Fitting a helical minibinder to ADP-ribosylation/crystallin J1

A surface that mixes exposed aromatic rings with charged side chains and open stretches of backbone poses an awkward chemical problem. A binder has to cover the nonpolar parts without stripping water from polar groups that it cannot pair with. Such a site, spread over helices and loops of the bacterial protein ADP-ribosylation/crystallin J1, was the target for a 94-residue minibinder. All structures and effects on binding described here were computed, and none has been tested by experiment.

Target sequence: MTKTTTLYRPVGPKELALIEASGFRSFPPRLPDQPIFYPVTNEDYAIQIARDWNVPASGSGFVTRFQVESDFLKQYPPRVVGSKVHEELWIPAEALDEFNRHIIGLIEVTHRFGK

Starting binder sequence: MSPELRDDIREFEEAVRRVEEKAEDPENPFRGLSEEELEDLDLDAHMVLKNLFDQLAAARQEGDRESIAVIKELFRQTRAFHEGVLRELERVRQ

In silico complex, binder last:
């Protein structure tokens, strides 16, 4: 049985629409000025970002939850920003297609904020 | 950029200015900040930088050259501030 790691990603409405268009199977590619894809390792951090940054920026914010093969993630060590609870992975934009192929199951929306 | 996000960035920039104005040592304006204060600045700077990348992408798609120039300067200033925060945070955690 493949070991999986639970990750979260806060997203705005435009990114959510693209996730939905993929059948909830993949995150959309990064734009040229977006060099890093930032999933986070705990739900409370994702909630903080969705509520405090996505809502002001885009009117709404969403927390997504998904599973990734744990062996694949060994090459992307967690990084802490601010305090210890602010743990995220830094996935280069060019690695996102491969990252998506290691997602197990569907991307789920667990929280919705804003209008 | 939404008005609410612009206000959040403006509030961060004001916090940066206050840190620099109160500094007794211009070579280390972060001296005297607590670990928690440095952690808060680290997170806020990180989030501002992420959002500036998003704003730059949008400005380029619209061909808004004035906004591109403003965003690039904000990014440069925020990155320099963030590096200083990280340096002091590392020092206080020793």
């Amino acid at each position: 049985m493949t070991k999986t790691t639970t990750l979260y990603r806060p997203v705005g409405p435009k990114e959510l629409a693209l996730i939905e268009a993929s059948g909830f199977r993949s995150f959309p590619p990064r734009l040229p000025d977006q060099p890093i894809f930032y999933p986070v390792t705990n739900e409370d951090y994702a909630i903080q970002i969705a509520r405090d940054w996505n809502v002001p920026a885009s009117g709404s914010g969403f927390v997504t939850r998904f599973q990734v093969e744990s062996d694949f993630l060994k090459q992307y060590p967690p990084r802490v920003v601010g305090s210890k609870v602010h743990e995220e992975l830094w996935i280069p934009a060019e690695a996102l297609d491969e990252f998506n192929r290691h997602i197990i199951g569907l991307i789920e929306v667990t929280h919705r904020f804003g209008k | 950029m939404s008005p609410e996000l612009r206000d959040d960035i403006r509030e961060f920039e004001e916090a940066v200015r206050r840190v620099e104005e109160k500094a007794e040592d211009p070579e280390n304006p972060f001296r005297g900040l607590s670990e928690e204060e440095l952690e808060d600045l680290d997170l806020d700077a990180h989030m501002v930088l992420k959002n500036l990348f998003d704003q730059l992408a949008a400005a380029r798609q619209e061909g808004d050259r004035e906004s591109i120039a403003v965003i690039k300067e904000l990014f440069r200033q925020t990155r320099a501030f963030h590096e200083g925060v990280l340096r002091e945070l590392e020092r206080v955690r020793q």

In the starting model, the binder's second helix made most of the contacts, while the beginning of the chain lay against target Trp53, Pro56 and Ala57. Each variant was made from the best design so far, the incumbent, and compared with it.

When D42S/M47W was introduced into the incumbent, predicted binding declined sharply. Binder Asp42 had rested against target Val81 and Gly82, hydrogen bonding to the Gly82 backbone, whereas serine bonded to the Val81 backbone. Binder Met47 had lain on target Ile49 and Trp53, and tryptophan kept these partners while adding a hydrogen bond to target Tyr45. The loss could not be assigned to either mutation alone, and the starting design remained the incumbent.

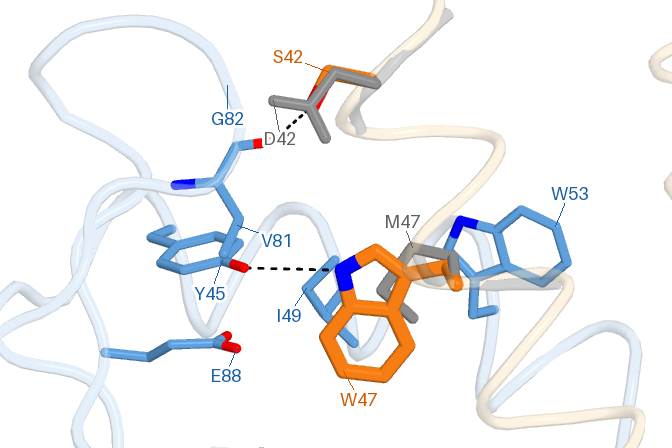
D42S/M47W near target Tyr45, Ile49, Trp53, Val81 and Gly82, with old side chains in gray, new ones in orange and target residues in blue. Only one of the repeated predictions is pictured each time, with dashes for its possible hydrogen bonds; the text counts only contacts that most of the models share.

For E39H, the model expected binding to fall steeply. Binder Glu39, early in the second helix, had leaned on the target loop at Gly82 and Ser83. With histidine there, the binder could not be placed reliably. A flexible, acidic side chain may suit this loop better than a ring.

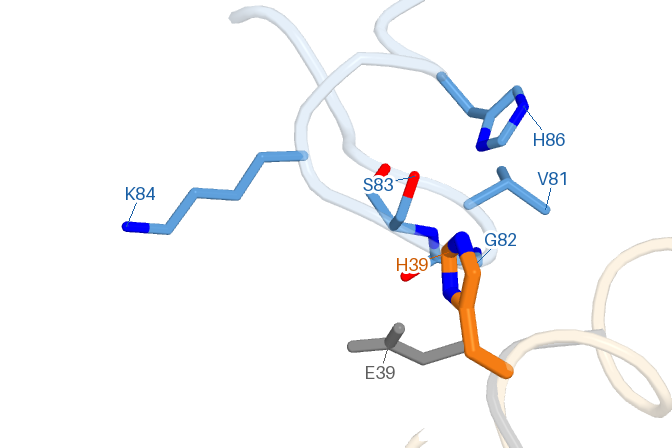
E39H laid onto the incumbent's pose, beside target Gly82, Ser83, Lys84 and His86.

The binder was altered by R60P, and its predicted grip on the target was thereby loosened. Binder Arg60, toward the other end of the second helix, had formed a salt bridge with target Asp33. Proline made no lasting contact, and binder Leu56 also lost touch with Asp33. The missing charge pair probably mattered, and proline, which lacks a backbone amide hydrogen, may also have disturbed the helix.

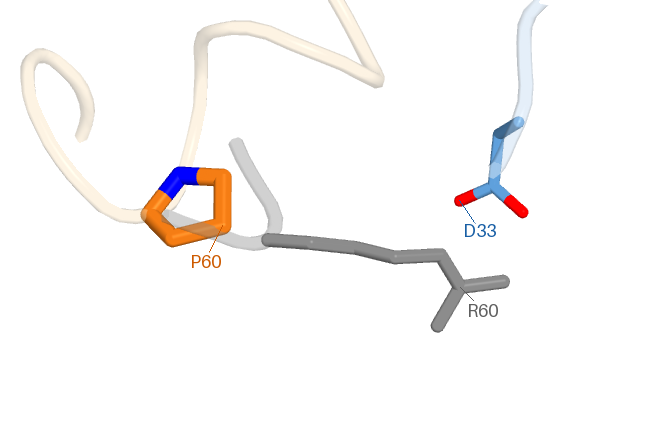
R60P opposite target Asp33.

There was reason to expect that M47V made binding weaker. Valine still met target Ile49 and Trp53, so the partners alone did not explain the result. Being short and branched close to the backbone, valine may have filled the space less well than methionine, and it is generally less comfortable in a helix.

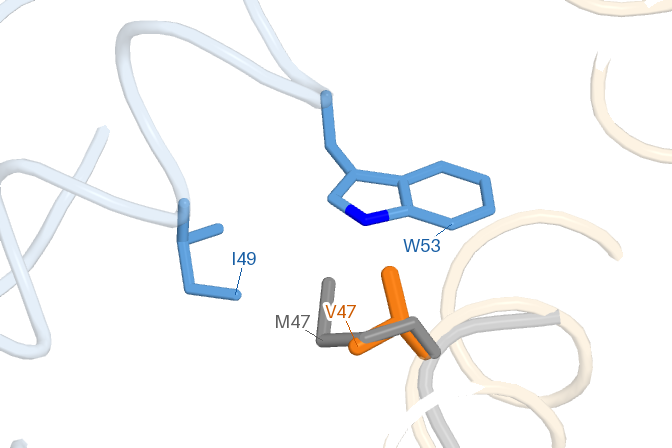
M47V beside target Ile49 and Trp53.

Introduced into the binder, D8Y gave a predicted affinity that was roughly conserved. Asp8, in the binder's first helix, had only grazed target Asp52 and Pro56. Tyrosine settled against target Trp53, as did binder Glu11, and binder Ala57 reached target Gln34. Meanwhile binder Ser2 lost its hydrogen bond to the target Pro56 backbone, binder Glu4 shifted from Pro56 to target Ala57, and binder Leu5 left that alanine. Gains and losses apparently cancelled, and the mutation was not kept.

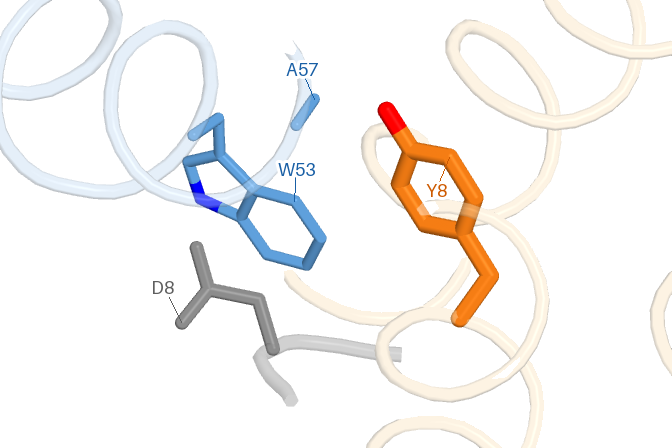
D8Y near target Trp53 and Ala57, with the old binder laid onto the new pose.

Against the target, the M47R variant was predicted to perform far worse than the incumbent. No dependable bound arrangement emerged. Arginine is long and flexible like methionine, but it would bring a strongly hydrated charge onto target Ile49 and Trp53, which was the likely difficulty.

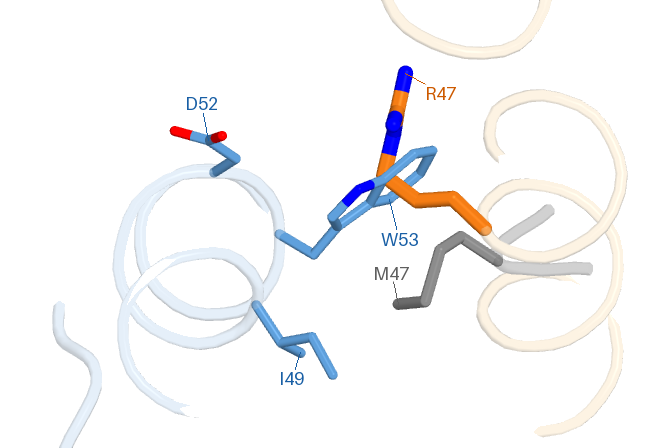
M47R laid onto the incumbent's pose, with target Ile49, Asp52 and Trp53.

When H46E was introduced into the incumbent, computed binding declined greatly. Binder His46, in the middle of the second helix, had nestled among target Tyr38, Val81 and Glu88 and hydrogen bonded to Glu88. Glutamate retained only the Val81 contact. Replacing a hydrogen bond donor with a carboxylate probably turned an attraction to Glu88 into a repulsion.

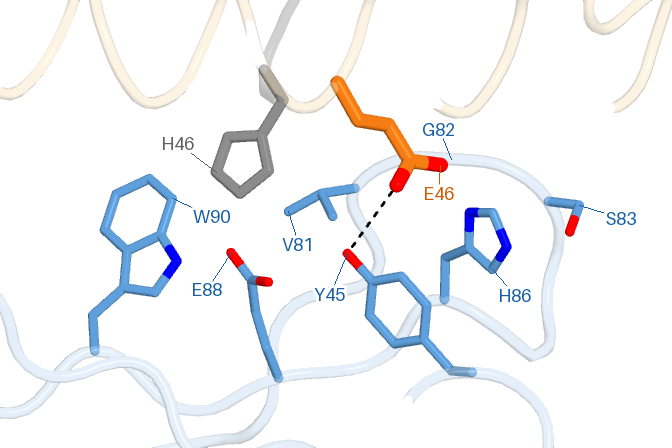
H46E among target Tyr45, Val81, His86, Glu88 and Trp90.

For H46Y, the model expected binding to fall a long way, and it found no trustworthy placement for the binder. Tyrosine is aromatic and can donate a hydrogen bond, but its hydroxyl lies well beyond the reach of histidine's nitrogens. Together with H46E, this suggested that the space beside target Glu88 called for a donor of a particular size.

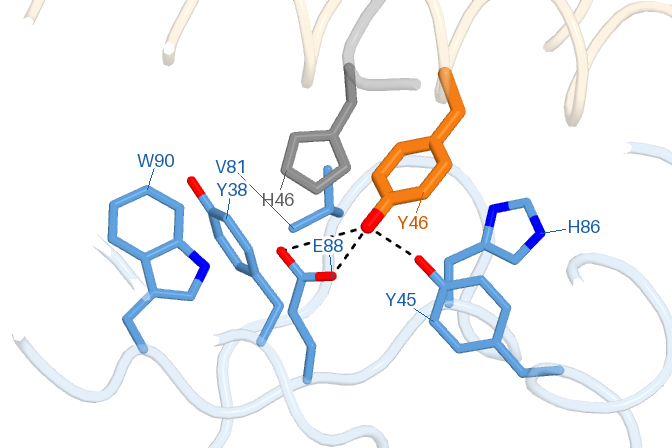
H46Y among target Tyr38, Val81, His86 and Glu88.

The binder was altered by R60V, which loosened its modelled grip. Valine merely brushed target Asp33, and a new contact between binder Ala57 and target Gln34 did not make up the difference. Since valine and proline both fell short, the lost salt bridge was the simplest shared explanation.

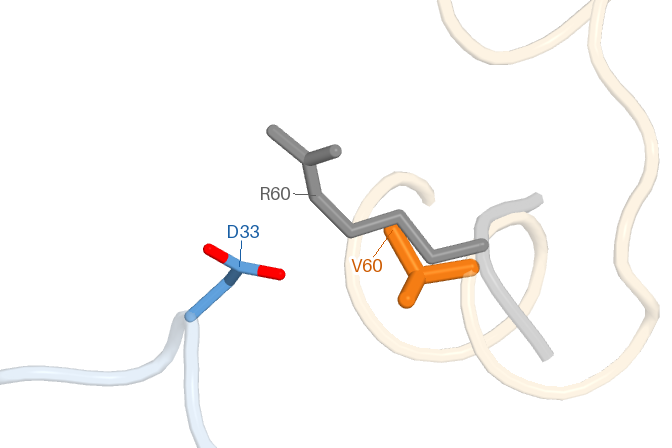
R60V opposite target Asp33.

There was reason to expect that M47F made binding much weaker. Phenylalanine kept target Ile49 and Trp53 and also reached target Tyr45. Binder Ser2, Glu4 and Leu5 rearranged as they had with D8Y, where there was no net cost, so the contacts gave no clear cause. Perhaps a rigid ring could not follow the surface as methionine did. Touching more of a target need not mean fitting it better.

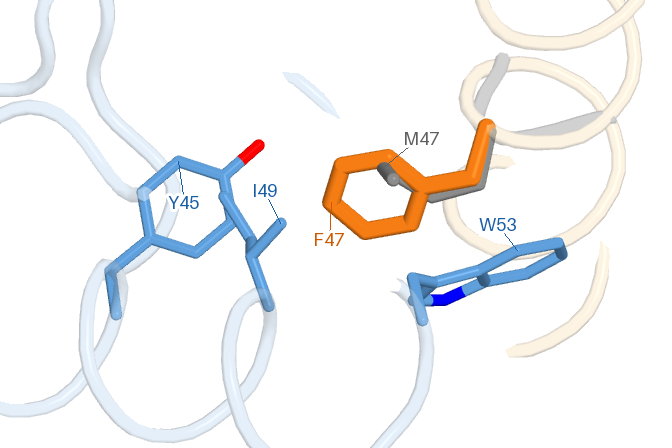
M47F beside target Tyr45, Ile49 and Trp53.

Introduced into the binder, D8I/E39Y gave a predicted affinity that was severely compromised. Binder Ile8 found no consistent partner, and the start of the chain again lost contacts with target Pro56 and Ala57. Binder Tyr39 only skimmed target Ser83, where glutamate had lain along Gly82 and Ser83. The earlier E39H result cast suspicion on the ring at position 39, although this pair did not separate the two effects.

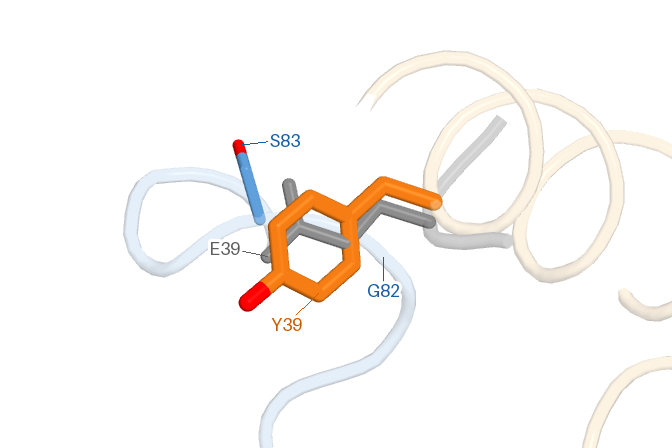
E39Y beside target Gly82 and Ser83.

Against the target, the A57Y variant performed far worse than the incumbent in the prediction. The binder's own Ala57, in the second helix, had set its methyl group against target Leu31. With tyrosine, no convincing complex was obtained, plausibly because the helix passed too close to this target loop to admit a large ring.

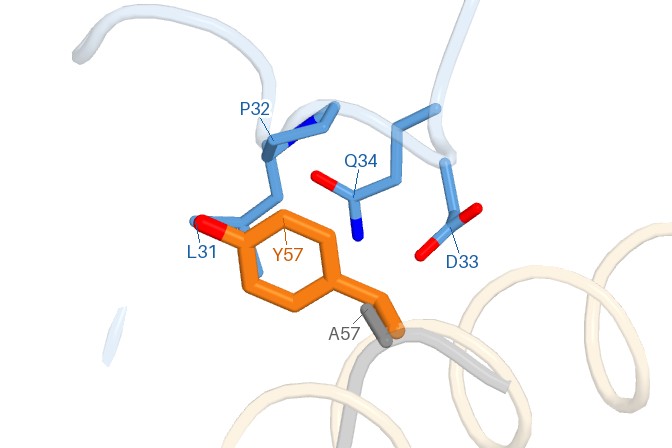
A57Y laid onto the incumbent's pose, with target Leu31, Pro32, Asp33 and Gln34.

When A57H was introduced into the incumbent, predicted binding declined drastically. The binder's position on the target was again uncertain. That a smaller, more polar ring also fared badly strengthened the inference that room near target Leu31 was limited.

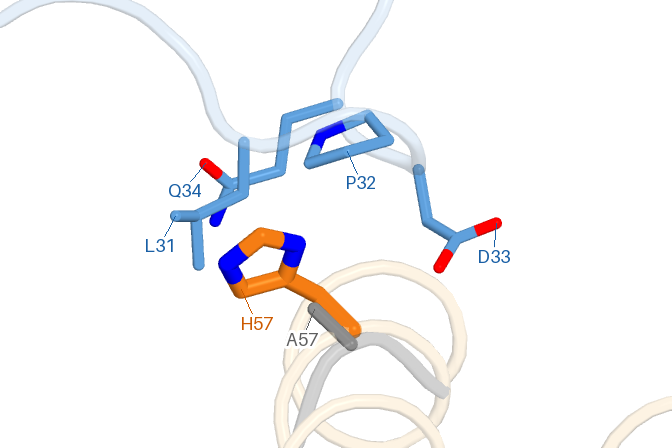
A57H laid onto the incumbent's pose, with the target loop from Leu31 to Gln34.

For D8L/A58E, the model expected binding to rise. Binder Leu8 lightly touched target Trp53, in place of aspartate's glancing approach to target Asp52 and Pro56. Binder Glu11 came to rest on Trp53, while Ser2, Glu4 and Leu5 gave up contacts with target Pro56 and Ala57. Binder position 58, in the second helix, had no stable partner as either alanine or glutamate. These contacts explained little. Removing an acid near target Asp52 may have helped, but neither mutation was tested alone. Both were carried forward in the new incumbent.

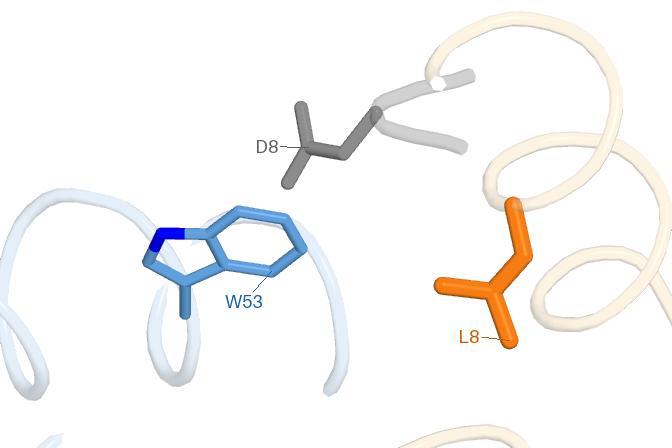
D8L near target Trp53, with the old binder laid onto the new pose.

The binder was altered by L43F, and its predicted grip stayed about as it was. Binder Leu43, in the second helix, had lain against target Tyr45 and His86. Phenylalanine preserved both and added target Gln48, while binder Val48 parted from target Trp53. The position seemed to accept a larger hydrophobic group without profiting from it, and leucine was retained.

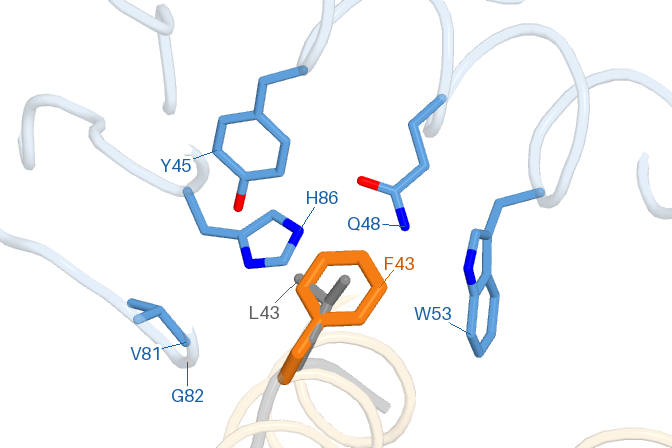
L43F among target Tyr45, Gln48, Trp53 and His86.

There was reason to expect that E11K made binding much stronger. Like the glutamate before it, Lys11 in the binder's first helix lay against target Trp53, but it also donated a hydrogen bond to the backbone of target Asp52. Elsewhere binder Asp7 met target Pro56, binder Asp44 met Trp53, and binder Ala57 met target Gln34. Lysine probably suited this spot because its hydrocarbon stem could cover the indole while its amine reached a carbonyl, and because it put a positive charge near an acidic residue. The mutation was kept.

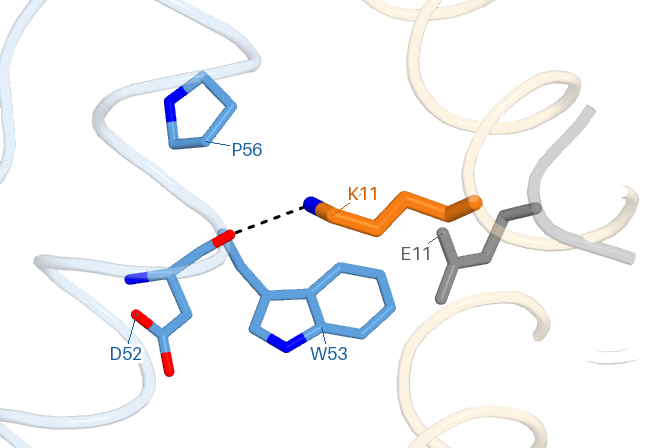
E11K beside target Asp52, Trp53 and Pro56.

The best design overall carried D8L/E11K/A58E and was predicted to bind far better than the start. In its model, binder Glu58 formed a salt bridge with target Lys14, a pairing that had not been evident when A58E first entered.

Final binder sequence: MSPELRDLIRKFEEAVRRVEEKAEDPENPFRGLSEEELEDLDLDAHMVLKNLFDQLAEARQEGDRESIAVIKELFRQTRAFHEGVLRELERVRQ

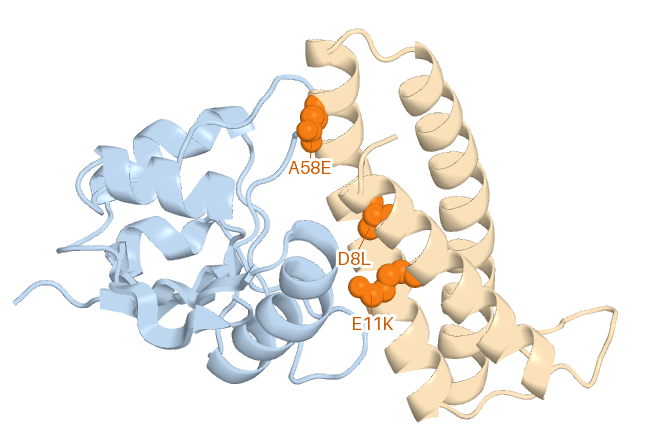
The whole final complex, with the target in pale blue, the binder in pale orange and the D8L/E11K/A58E side chains as orange spheres.

The predictions favored an interface carried by the binder's second helix, with side chains closely matched in size and chemistry. They favored glutamate at 39 against target Gly82 and Ser83, histidine at 46 as a compact hydrogen bond partner for target Glu88, flexible nonpolar methionine at 47 on target Ile49 and Trp53, small alanine at 57 beside target Leu31, and arginine at 60 paired with target Asp33. Position 43 accepted leucine or phenylalanine. The salt bridge from binder Lys50 to target Glu88 was present at both start and finish, but was never probed.

In the first helix, the predictions favored lysine at 11, reaching across target Trp53 to the Asp52 backbone, in a binder that also had leucine at 8 and glutamate at 58. They disfavored rings at binder positions 39, 47 and 57, a shorter or positively charged side chain at 47, an acid or a longer ring at 46, and loss of the positive charge at 60.